User: Which surface of the target does this nanobody cover? The target is an EthD domain-containing protein from a Gammaproteobacteria bacterium.

Target sequence: MLGFAHGQMVTGRHSSRQDMSMIRYINCIRKRADISIEEFREYWCGAEYRELLDRVAGYYQATRYSRNLTLRVEMGDRLISDRGMDEPYDGTLEFYWESARQLATLYDSEEAKALAEQLNKYQGEFIDIARSTAFFTENEAE

Starting nanobody: DVQLQESGGGLVQAGGSLRLSCAASGSTDGIYEMGWWRQAPGKEREFVARIIIFEPTKLADSVKGRFTISIDSAENTLALQMNRLKPEDTAVYYCFAAGRREYWGQGTQVTVSS

Co-folded model of the target and the binder:
Amino acid sequence: MLGFAHGQMVTGRHSSRQDMSMIRYINCIRKRADISIEEFREYWCGAEYRELLDRVAGYYQATRYSRNLTLRVEMGDRLISDRGMDEPYDGTLEFYWESARQLATLYDSEEAKALAEQLNKYQGEFIDIARSTAFFTENEAE
Amino acid sequence: DVQLQESGGGLVQAGGSLRLSCAASGSTDGIYEMGWWRQAPGKEREFVARIIIFEPTKLADSVKGRFTISIDSAENTLALQMNRLKPEDTAVYYCFAAGRREYWGQGTQVTVSS
């Protein structure tokens, strides 16, 4: 029998609607106009950024994060021309919490301040902050 | 849910200092922002200061250099240190938290006399 010893059994817990909701931080970013896409990718994929994001995720107990790039097929974005949508972002940074309980405490420690400053400074090297946005979301539970 | 209770308001002479505290009780699950807003009679509530995850602390331009916002993790309280108070700082000060909902305290009166 696989899985579950009596003294160590982990049963699926019955969650309230709130316990089943995921919290996300979504940072929609635009590349600085004065750098190449290749230079942008070096920052985006660089070890320094990854290490910083790992520390940020660990500090705030995020389950994971992802760095996503907008797929570009060609210039002349059909969504803009056909549907009147705004210019797409160049990518997203997303942090995930499986439930609100994982995001339990707002922090004002020296570490929190240092992480915020480092993140802001590093992103400023390749992201056009003024043309970017960020927000929190909660998905609907089924 | 979160309940917020402010304290530390009162009457003070211009140039004086006050320290406001906001105690949070209940579950703080999912709170990503805490801060202070204020409302003078006949005016809209206006932003004073906030702490939000991922971002540097922010203060309104009108209070920069005079006010400091902090969290006392040992007491689980949000604080606003107000120095060099001016009559224009007279208002009801509200503690605010954002998460799944917006939460507001009942407010504490700050009156700065000339």
């Amino acid at each position: 029998m696989l899985g579950f010893a009596h003294g160590q059994m982990v049963t699926g817990r019955h969650s309230s609607r709130q316990d089943m909701s995921m919290i996300r931080y979504i940072n929609c970013i635009r590349k600085r106009a004065d750098i190449s896409i290749e230079e942008f990718r070096e920052y985006w994929c660089g070890a320094e950024y990854r290490e910083l994001l790992d520390r940020v995720a660990g500090y705030y107990q995020a389950t994971r994060y992802s760095r996503n790039l907008t797929l570009r097929v060609e210039m002349g974005d059909r969504l803009i021309s056909d549907r009147g949508m705004d210019e797409p972002y160049d990518g997203t940074l997303e942090f995930y919490w499986e439930s609100a309980r994982q995001l339990a405490t707002l922090y004002d420690s020296e570490e929190a301040k240092a992480l915020a400053e480092q993140l802001n400074k590093y992103q400023g090297e390749f992201i056009d902050i003024a043309r970017s946005t960020a927000f929190f979301t909660e998905n609907e539970a089924e | 849910d979160v309940q917020l209770q402010e304290s530390g308001g009162g009457l003070v002479q211009a140039g004086g200092s006050l320290r406001l505290s906001c105690a949070a009780s209940g579950s703080t699950d999912g709170i990503y922002e805490m801060g202070w807003w204020r409302q003078a009679p006949g005016k809209e509530r206006e932003f004073v200061a906030r702490i939000i995850i991922f971002e540097p602390t922010k203060l309104a331009d009108s209070v920069k250099g005079r006010f400091t916002i902090s969290i006392d993790s040992a007491e689980n309280t949000l604080a606003l240190q107000m120095n060099r108070l001016k009559p224009e700082d007279t208002a009801v000060y509200y503690c605010f938290a954002a998460g799944r909902r917006e939460y507001w305290g009942q407010g504490t009166q700050v009156t700065v006399s000339s």

Model: It covers a largely hydrophobic patch formed by the target's strand residues Tyr25, Phe95, Trp97 and Phe136 and helix residues Val56 and Tyr60, along with the stretch from Ala100 to Asp108. The binder's CDR1 and CDR2 make most of the contacts. All structures and outcomes here are computed predictions, with no binding measurements behind them. Numbering is sequential along each chain and follows no antibody scheme. Each variant is compared with the template, the best design so far.

User: Would F54W be expected to strengthen the binder's grip?

Model: No, the predicted grip weakens greatly. Phe54 in CDR2 nestles among the target's Tyr25, Val56, Tyr60, Phe95, Trp97 and Phe136. With tryptophan, the binder cannot be placed reliably, perhaps because the double ring is too large for that pocket.

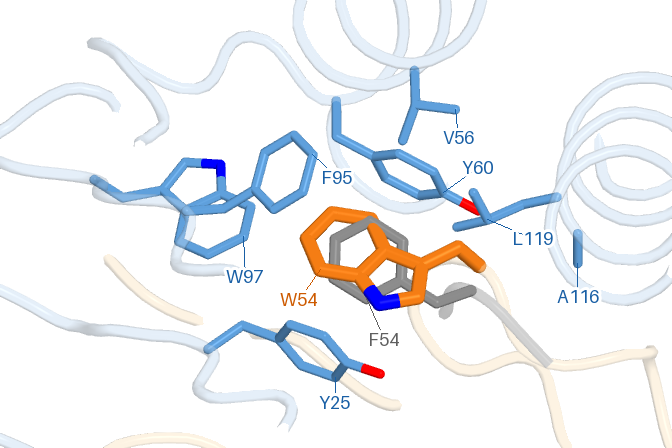
F54W, with the old side chain gray, the new one orange, and target residues including Tyr25, Tyr60 and Trp97 blue. Only one of the repeated predictions is pictured each time, with dashes for its possible hydrogen bonds; a bond that most other predictions lack is treated as absent in the text.

User: Judge the Y32I variant: does predicted binding drop?

Model: Yes, it is predicted to drop. Tyr32 in CDR1 rests against the target's Phe136, whereas the isoleucine variant has no dependable binding arrangement. Contact between the two aromatic rings may matter here.

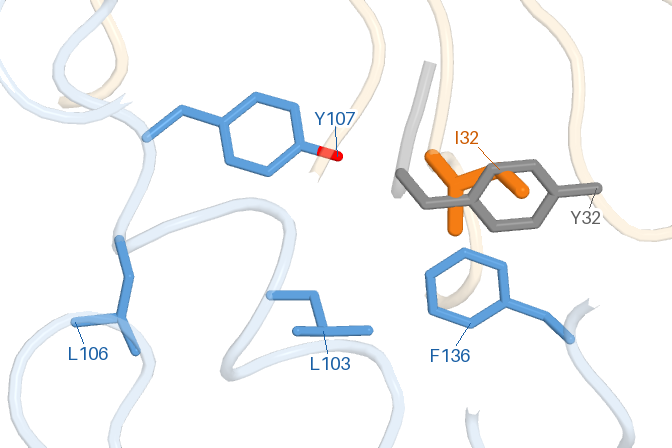
Y32I beside the target's Leu103, Tyr107 and Phe136.

User: Identify the impact of F54T on modelled binding strength.

Model: Modelled strength decreases sharply. The fit of the binder's Phe54 in the aromatic pocket gives way to an uncertain complex. Threonine is probably too small and polar for those surroundings.

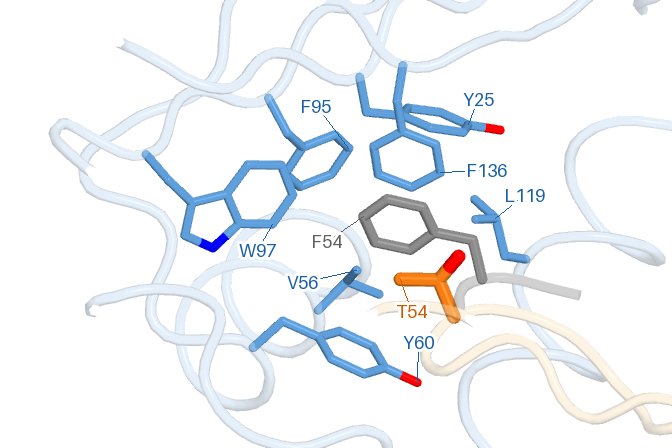
F54T laid onto the template's pose, with the target's Tyr25, Tyr60 and Phe95.

User: Would F54Y tighten the predicted grip?

Model: No, the grip is expected to weaken, though less than with tryptophan or threonine. Tyrosine adds only a hydroxyl to the ring in the pocket, yet the binder's placement becomes doubtful. Burying a polar group there may be costly.

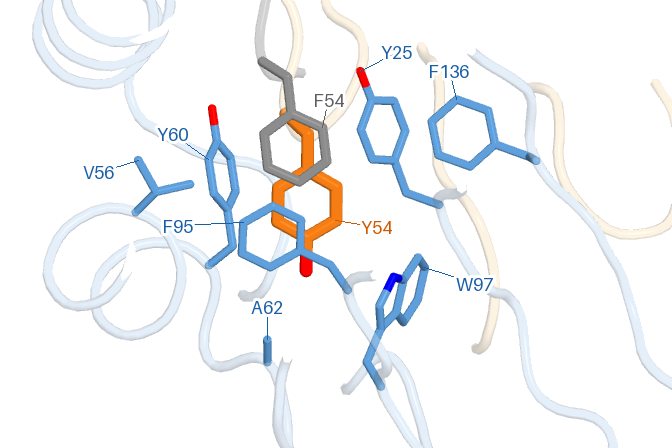
F54Y among the target's Val56, Tyr60, Ala62 and Phe95.

User: Judge I53F: does computed binding fall?

Model: Yes, computed binding falls steeply. Ile53 in CDR2 lies against the target's Tyr60 and Phe136, and no trustworthy complex emerges with phenylalanine. A rigid ring may not fit where the branched chain does.

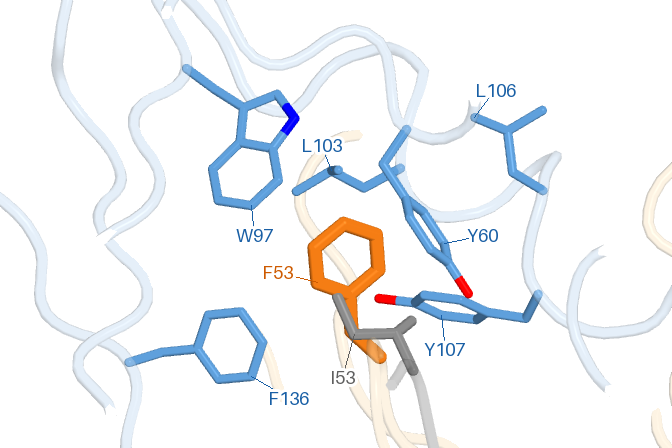
I53F near the target's Tyr60, Trp97 and Phe136.

User: What is the predicted impact of G30I?

Model: Predicted binding strength decreases. Gly30 in CDR1 forms backbone-to-backbone hydrogen bonds with the target's Ala100 and Leu103. Isoleucine instead presses on the target's Ile23 and Ala100, and the binder shifts: its Asp29 leaves the target's Ala100 and Arg101, and its Met34 leaves Leu106. Having no side chain probably lets glycine bring the backbones together.

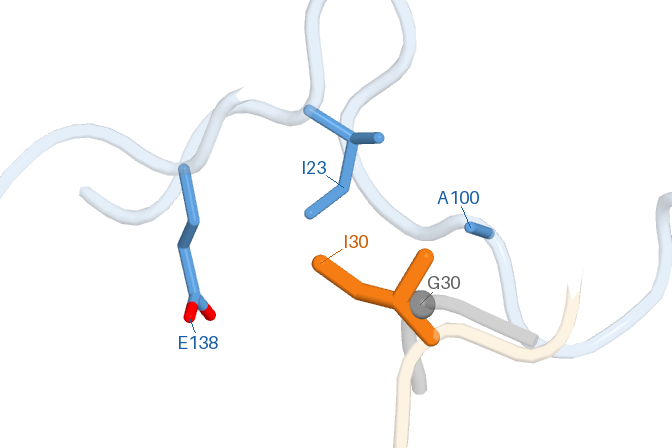
G30I with the old binder laid onto the new pose, beside the target's Ile23, Ala100 and Glu138.

User: Would I53R strengthen the modelled hold?

Model: No, the modelled hold is much weaker. Isoleucine's contacts with the target's Tyr60 and Phe136 have no reliable counterpart in this variant. A long, charged side chain seems poorly suited to those rings.

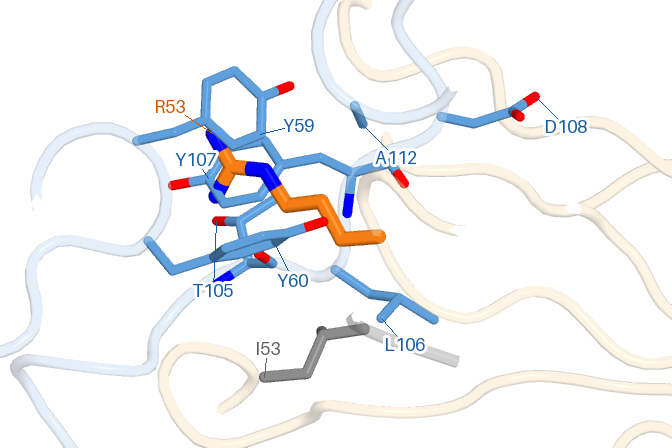
I53R laid onto the template's pose, with the target's Tyr60, Tyr107 and Asp108.

User: Judge I53L: is binding expected to drop?

Model: Yes, expected binding drops, though less than with phenylalanine or arginine. Leucine matches isoleucine in size and greasiness, but leaves the docking unresolved. The fit against the target's Tyr60 and Phe136 may depend on where the side chain branches.

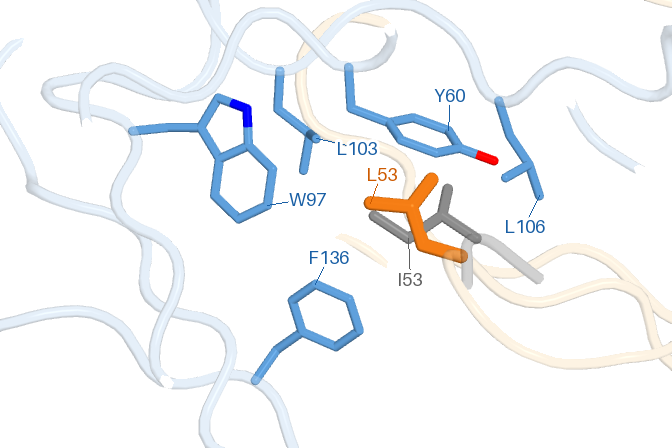
I53L alongside the target's Tyr60, Trp97 and Phe136.

User: Identify how Y32R affects predicted binding.

Model: Predicted binding decreases. Arginine removes the ring that met the target's Phe136, and the binder's position becomes unclear. Since both a hydrophobic and a charged replacement lose ground, the aromatic shape may be what counts.

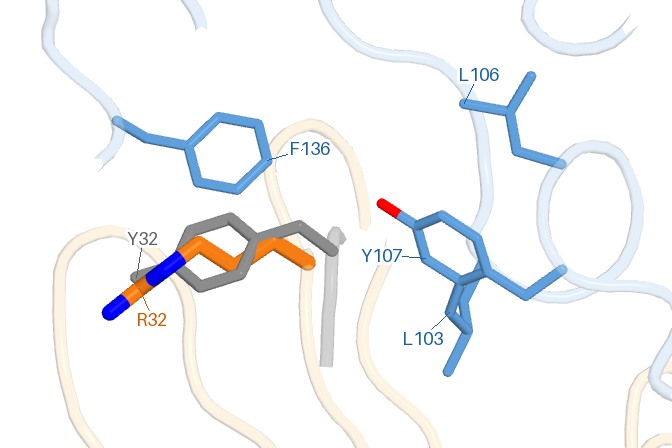
Y32R with the target's Leu106, Tyr107 and Phe136.

User: Would E33N improve the computed grip?

Model: No, the computed grip weakens. Glu33 in CDR1 only grazes the target's Leu106, yet with neutral asparagine no convincing complex forms. That faint contact does not explain the loss.

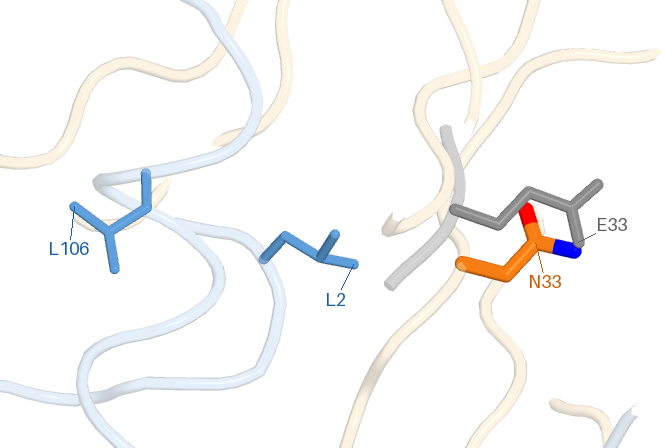
E33N near the target's Leu2 and Leu106.

User: Judge D29I: does modelled binding decline?

Model: Yes, modelled binding declines heavily. Asp29 in CDR1 sits against the target's Ala100 and Arg101, while the isoleucine variant cannot be positioned with confidence. Aspartate's negative charge may suit the nearby arginine, although no salt bridge is predicted.

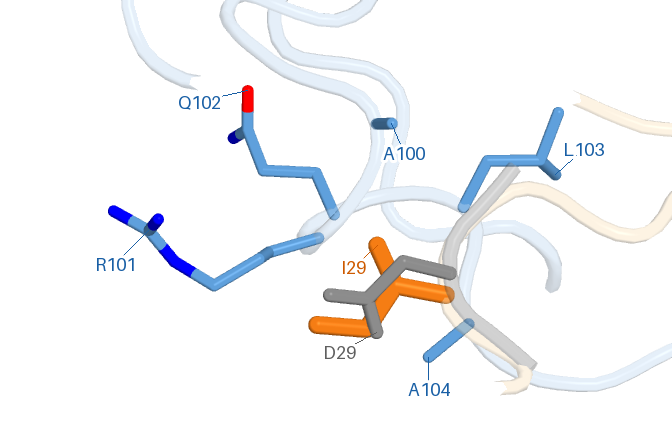
D29I laid onto the template's pose, by the target's Ala100 and Arg101.

User: What does T28R do to predicted binding strength?

Model: Predicted strength increases, and this variant becomes the template. Thr28 in CDR1 just brushes the target's Leu103 and Ala104. Arginine brushes both and also Leu106, but such light contacts leave the gain largely unexplained.

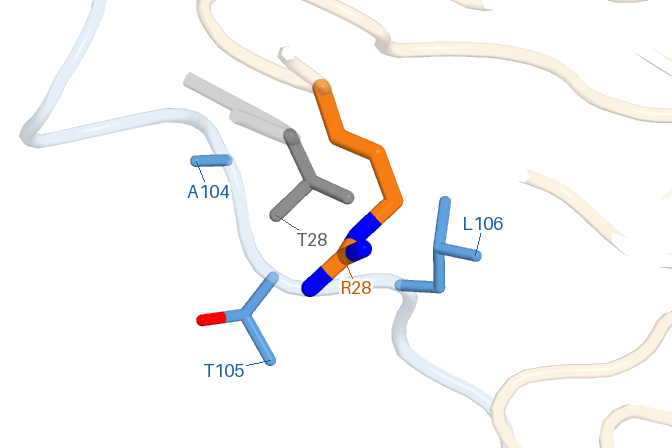
T28R beside the target's Ala104, Thr105 and Leu106.

User: Would F54I be expected to strengthen the grip?

Model: Yes, it strengthens predicted binding and joins T28R in the template. Isoleucine keeps phenylalanine's contacts with the target's Tyr25, Val56, Tyr60 and Phe95, gives up Trp97, and adds a backbone hydrogen bond to Tyr60. The binder's Ile52 now meets the target's Phe136, and its Glu55 touches and hydrogen-bonds to the target's Tyr25. A compact, fully nonpolar side chain may satisfy the pocket while letting neighboring residues settle closer.

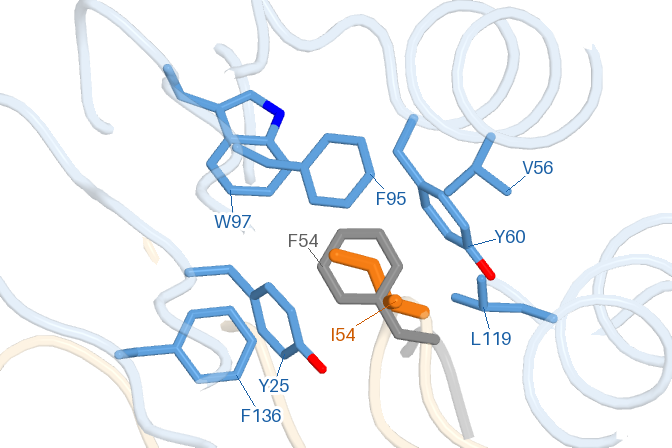
F54I among the target's Tyr25, Val56, Tyr60 and Phe95.

User: Judge G30I on this template: does predicted binding drop?

Model: Yes, it is again predicted to drop. Glycine's backbone hydrogen bonds are traded for contacts with the target's Ile23, Ala100 and Leu103. The binder's Ile69 gains a backbone hydrogen bond to the target's Lys113, but its Asp29 loses Ala100 and Arg101, and its Ile51 loses Asp108. Added hydrophobic contact apparently cannot replace the backbone pairing.

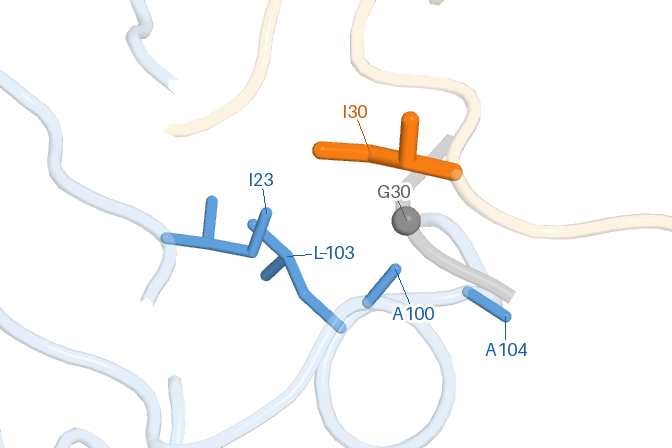
G30I with the target's Ile23, Ala100 and Leu103.

User: Identify the impact of I31M on computed binding.

Model: Computed binding is essentially unaffected, so the template stays. Ile31 in CDR1 skims the target's Leu103, while methionine forms a backbone-to-backbone hydrogen bond with it. An extra bond need not bring a net benefit.

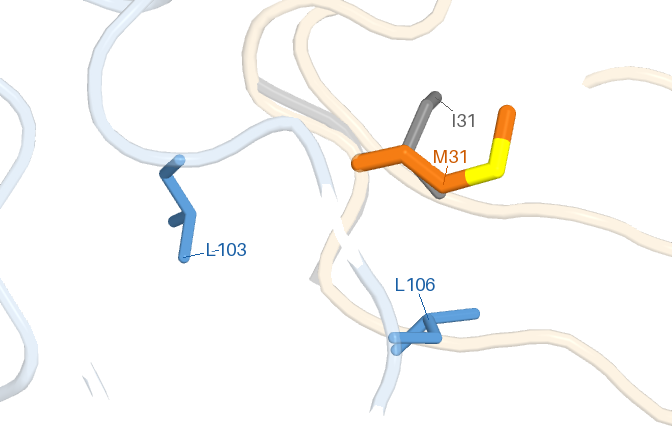
I31M next to the target's Leu103 and Leu106.

User: Would R100H strengthen the modelled grip?

Model: No, modelled binding stays roughly where it was, and the mutation is not kept. Arg100 in CDR3 forms a salt bridge with the target's Glu138. Histidine still lies against Glu138 and hydrogen-bonds to it and to the target's Arg17, plausibly an even exchange.

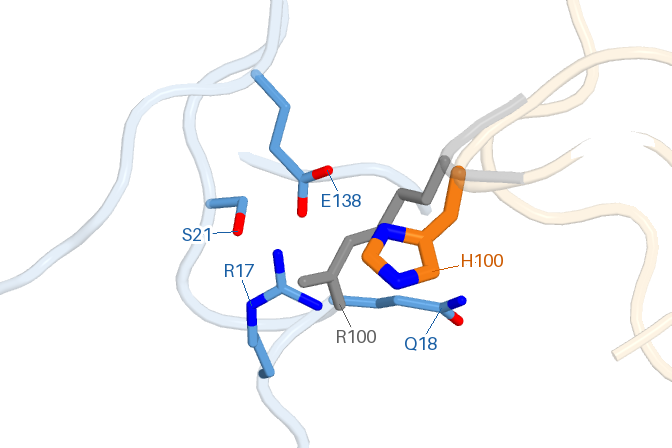
R100H near the target's Arg17, Gln18 and Glu138.

User: Judge the I53E variant: does predicted binding drop?

Model: Yes, predicted binding drops a long way. In the current template, the binder's Ile53 rests against the target's Tyr60, Trp97 and Phe136, while glutamate leaves the complex uncertain. With arginine also faring badly, this aromatic patch seems to tolerate neither charge.

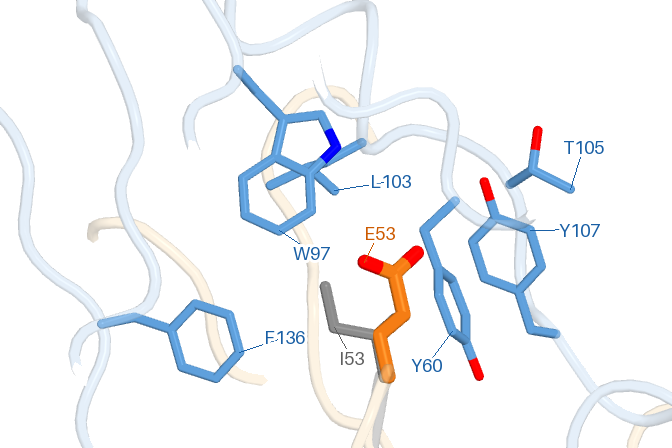
I53E laid onto the template's pose, with the target's Tyr60, Trp97 and Phe136.

User: Identify the impact of I51R on predicted binding strength.

Model: Predicted strength increases, and the mutation enters the template. Ile51 in CDR2 simply leans on the target's Asp108, whereas arginine forms a salt bridge with it and lies along Lys113. The binder's Ile54 reaches the target's Trp97, and its Thr57 and Ile69 gain backbone hydrogen bonds to Glu117 and Lys113, respectively. Meanwhile, the binder's Pro56 leaves the target's Ala116, and its Ile71 loses both Leu106 and a backbone hydrogen bond to Asp108. Pairing opposite charges likely helps, though the wider rearrangement may contribute.

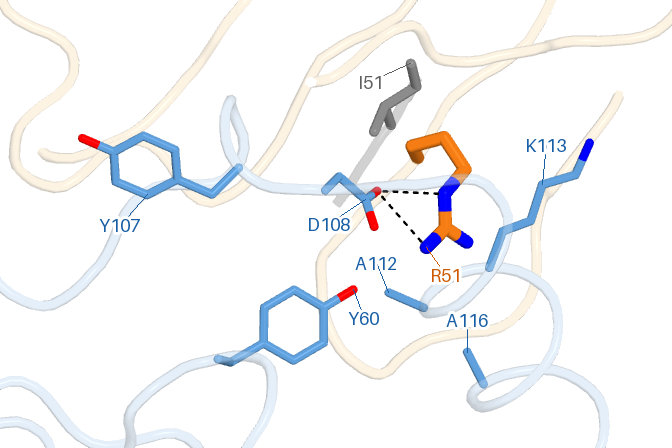
I51R beside the target's Tyr107, Asp108 and Lys113.

User: Which design is best overall?

Model: The one carrying T28R, F54I and I51R. It is predicted to bind far better than the start, and its interface is modelled with confidence.

Final sequence: DVQLQESGGGLVQAGGSLRLSCAASGSRDGIYEMGWWRQAPGKEREFVARRIIIEPTKLADSVKGRFTISIDSAENTLALQMNRLKPEDTAVYYCFAAGRREYWGQGTQVTVSS

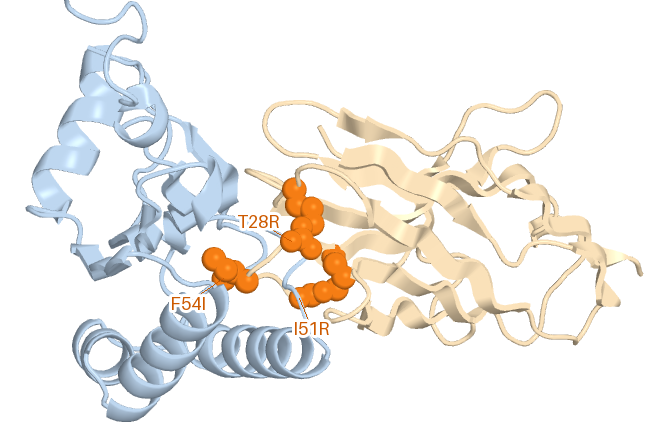
The whole final complex, with the target pale blue, the binder pale orange, and the side chains changed by T28R, I51R and F54I as orange spheres.

User: What does this target want from a binder?

Model: The predictions favor a compact hydrophobic center in CDR2, with isoleucines at binder positions 53 and 54 against the target's aromatic patch and Ile52 on its Phe136. Around that center they favor polar partners: the binder's Arg51 for the target's Asp108, Glu55 for Tyr25, and arginine or histidine at position 100 for Glu138.

In CDR1, they favor Asp29 beside the target's Arg101, Gly30 for backbone pairing with Ala100, and Tyr32 against Phe136. The binder's Arg28, which ends up against the target's Tyr107, and its Glu33 are also preferred, for less evident reasons.

They disfavor oversized or hydroxyl-bearing side chains at binder position 54, charge, a ring or altered branching at 53, isoleucine at 29 or 30, and loss of the ring at 32.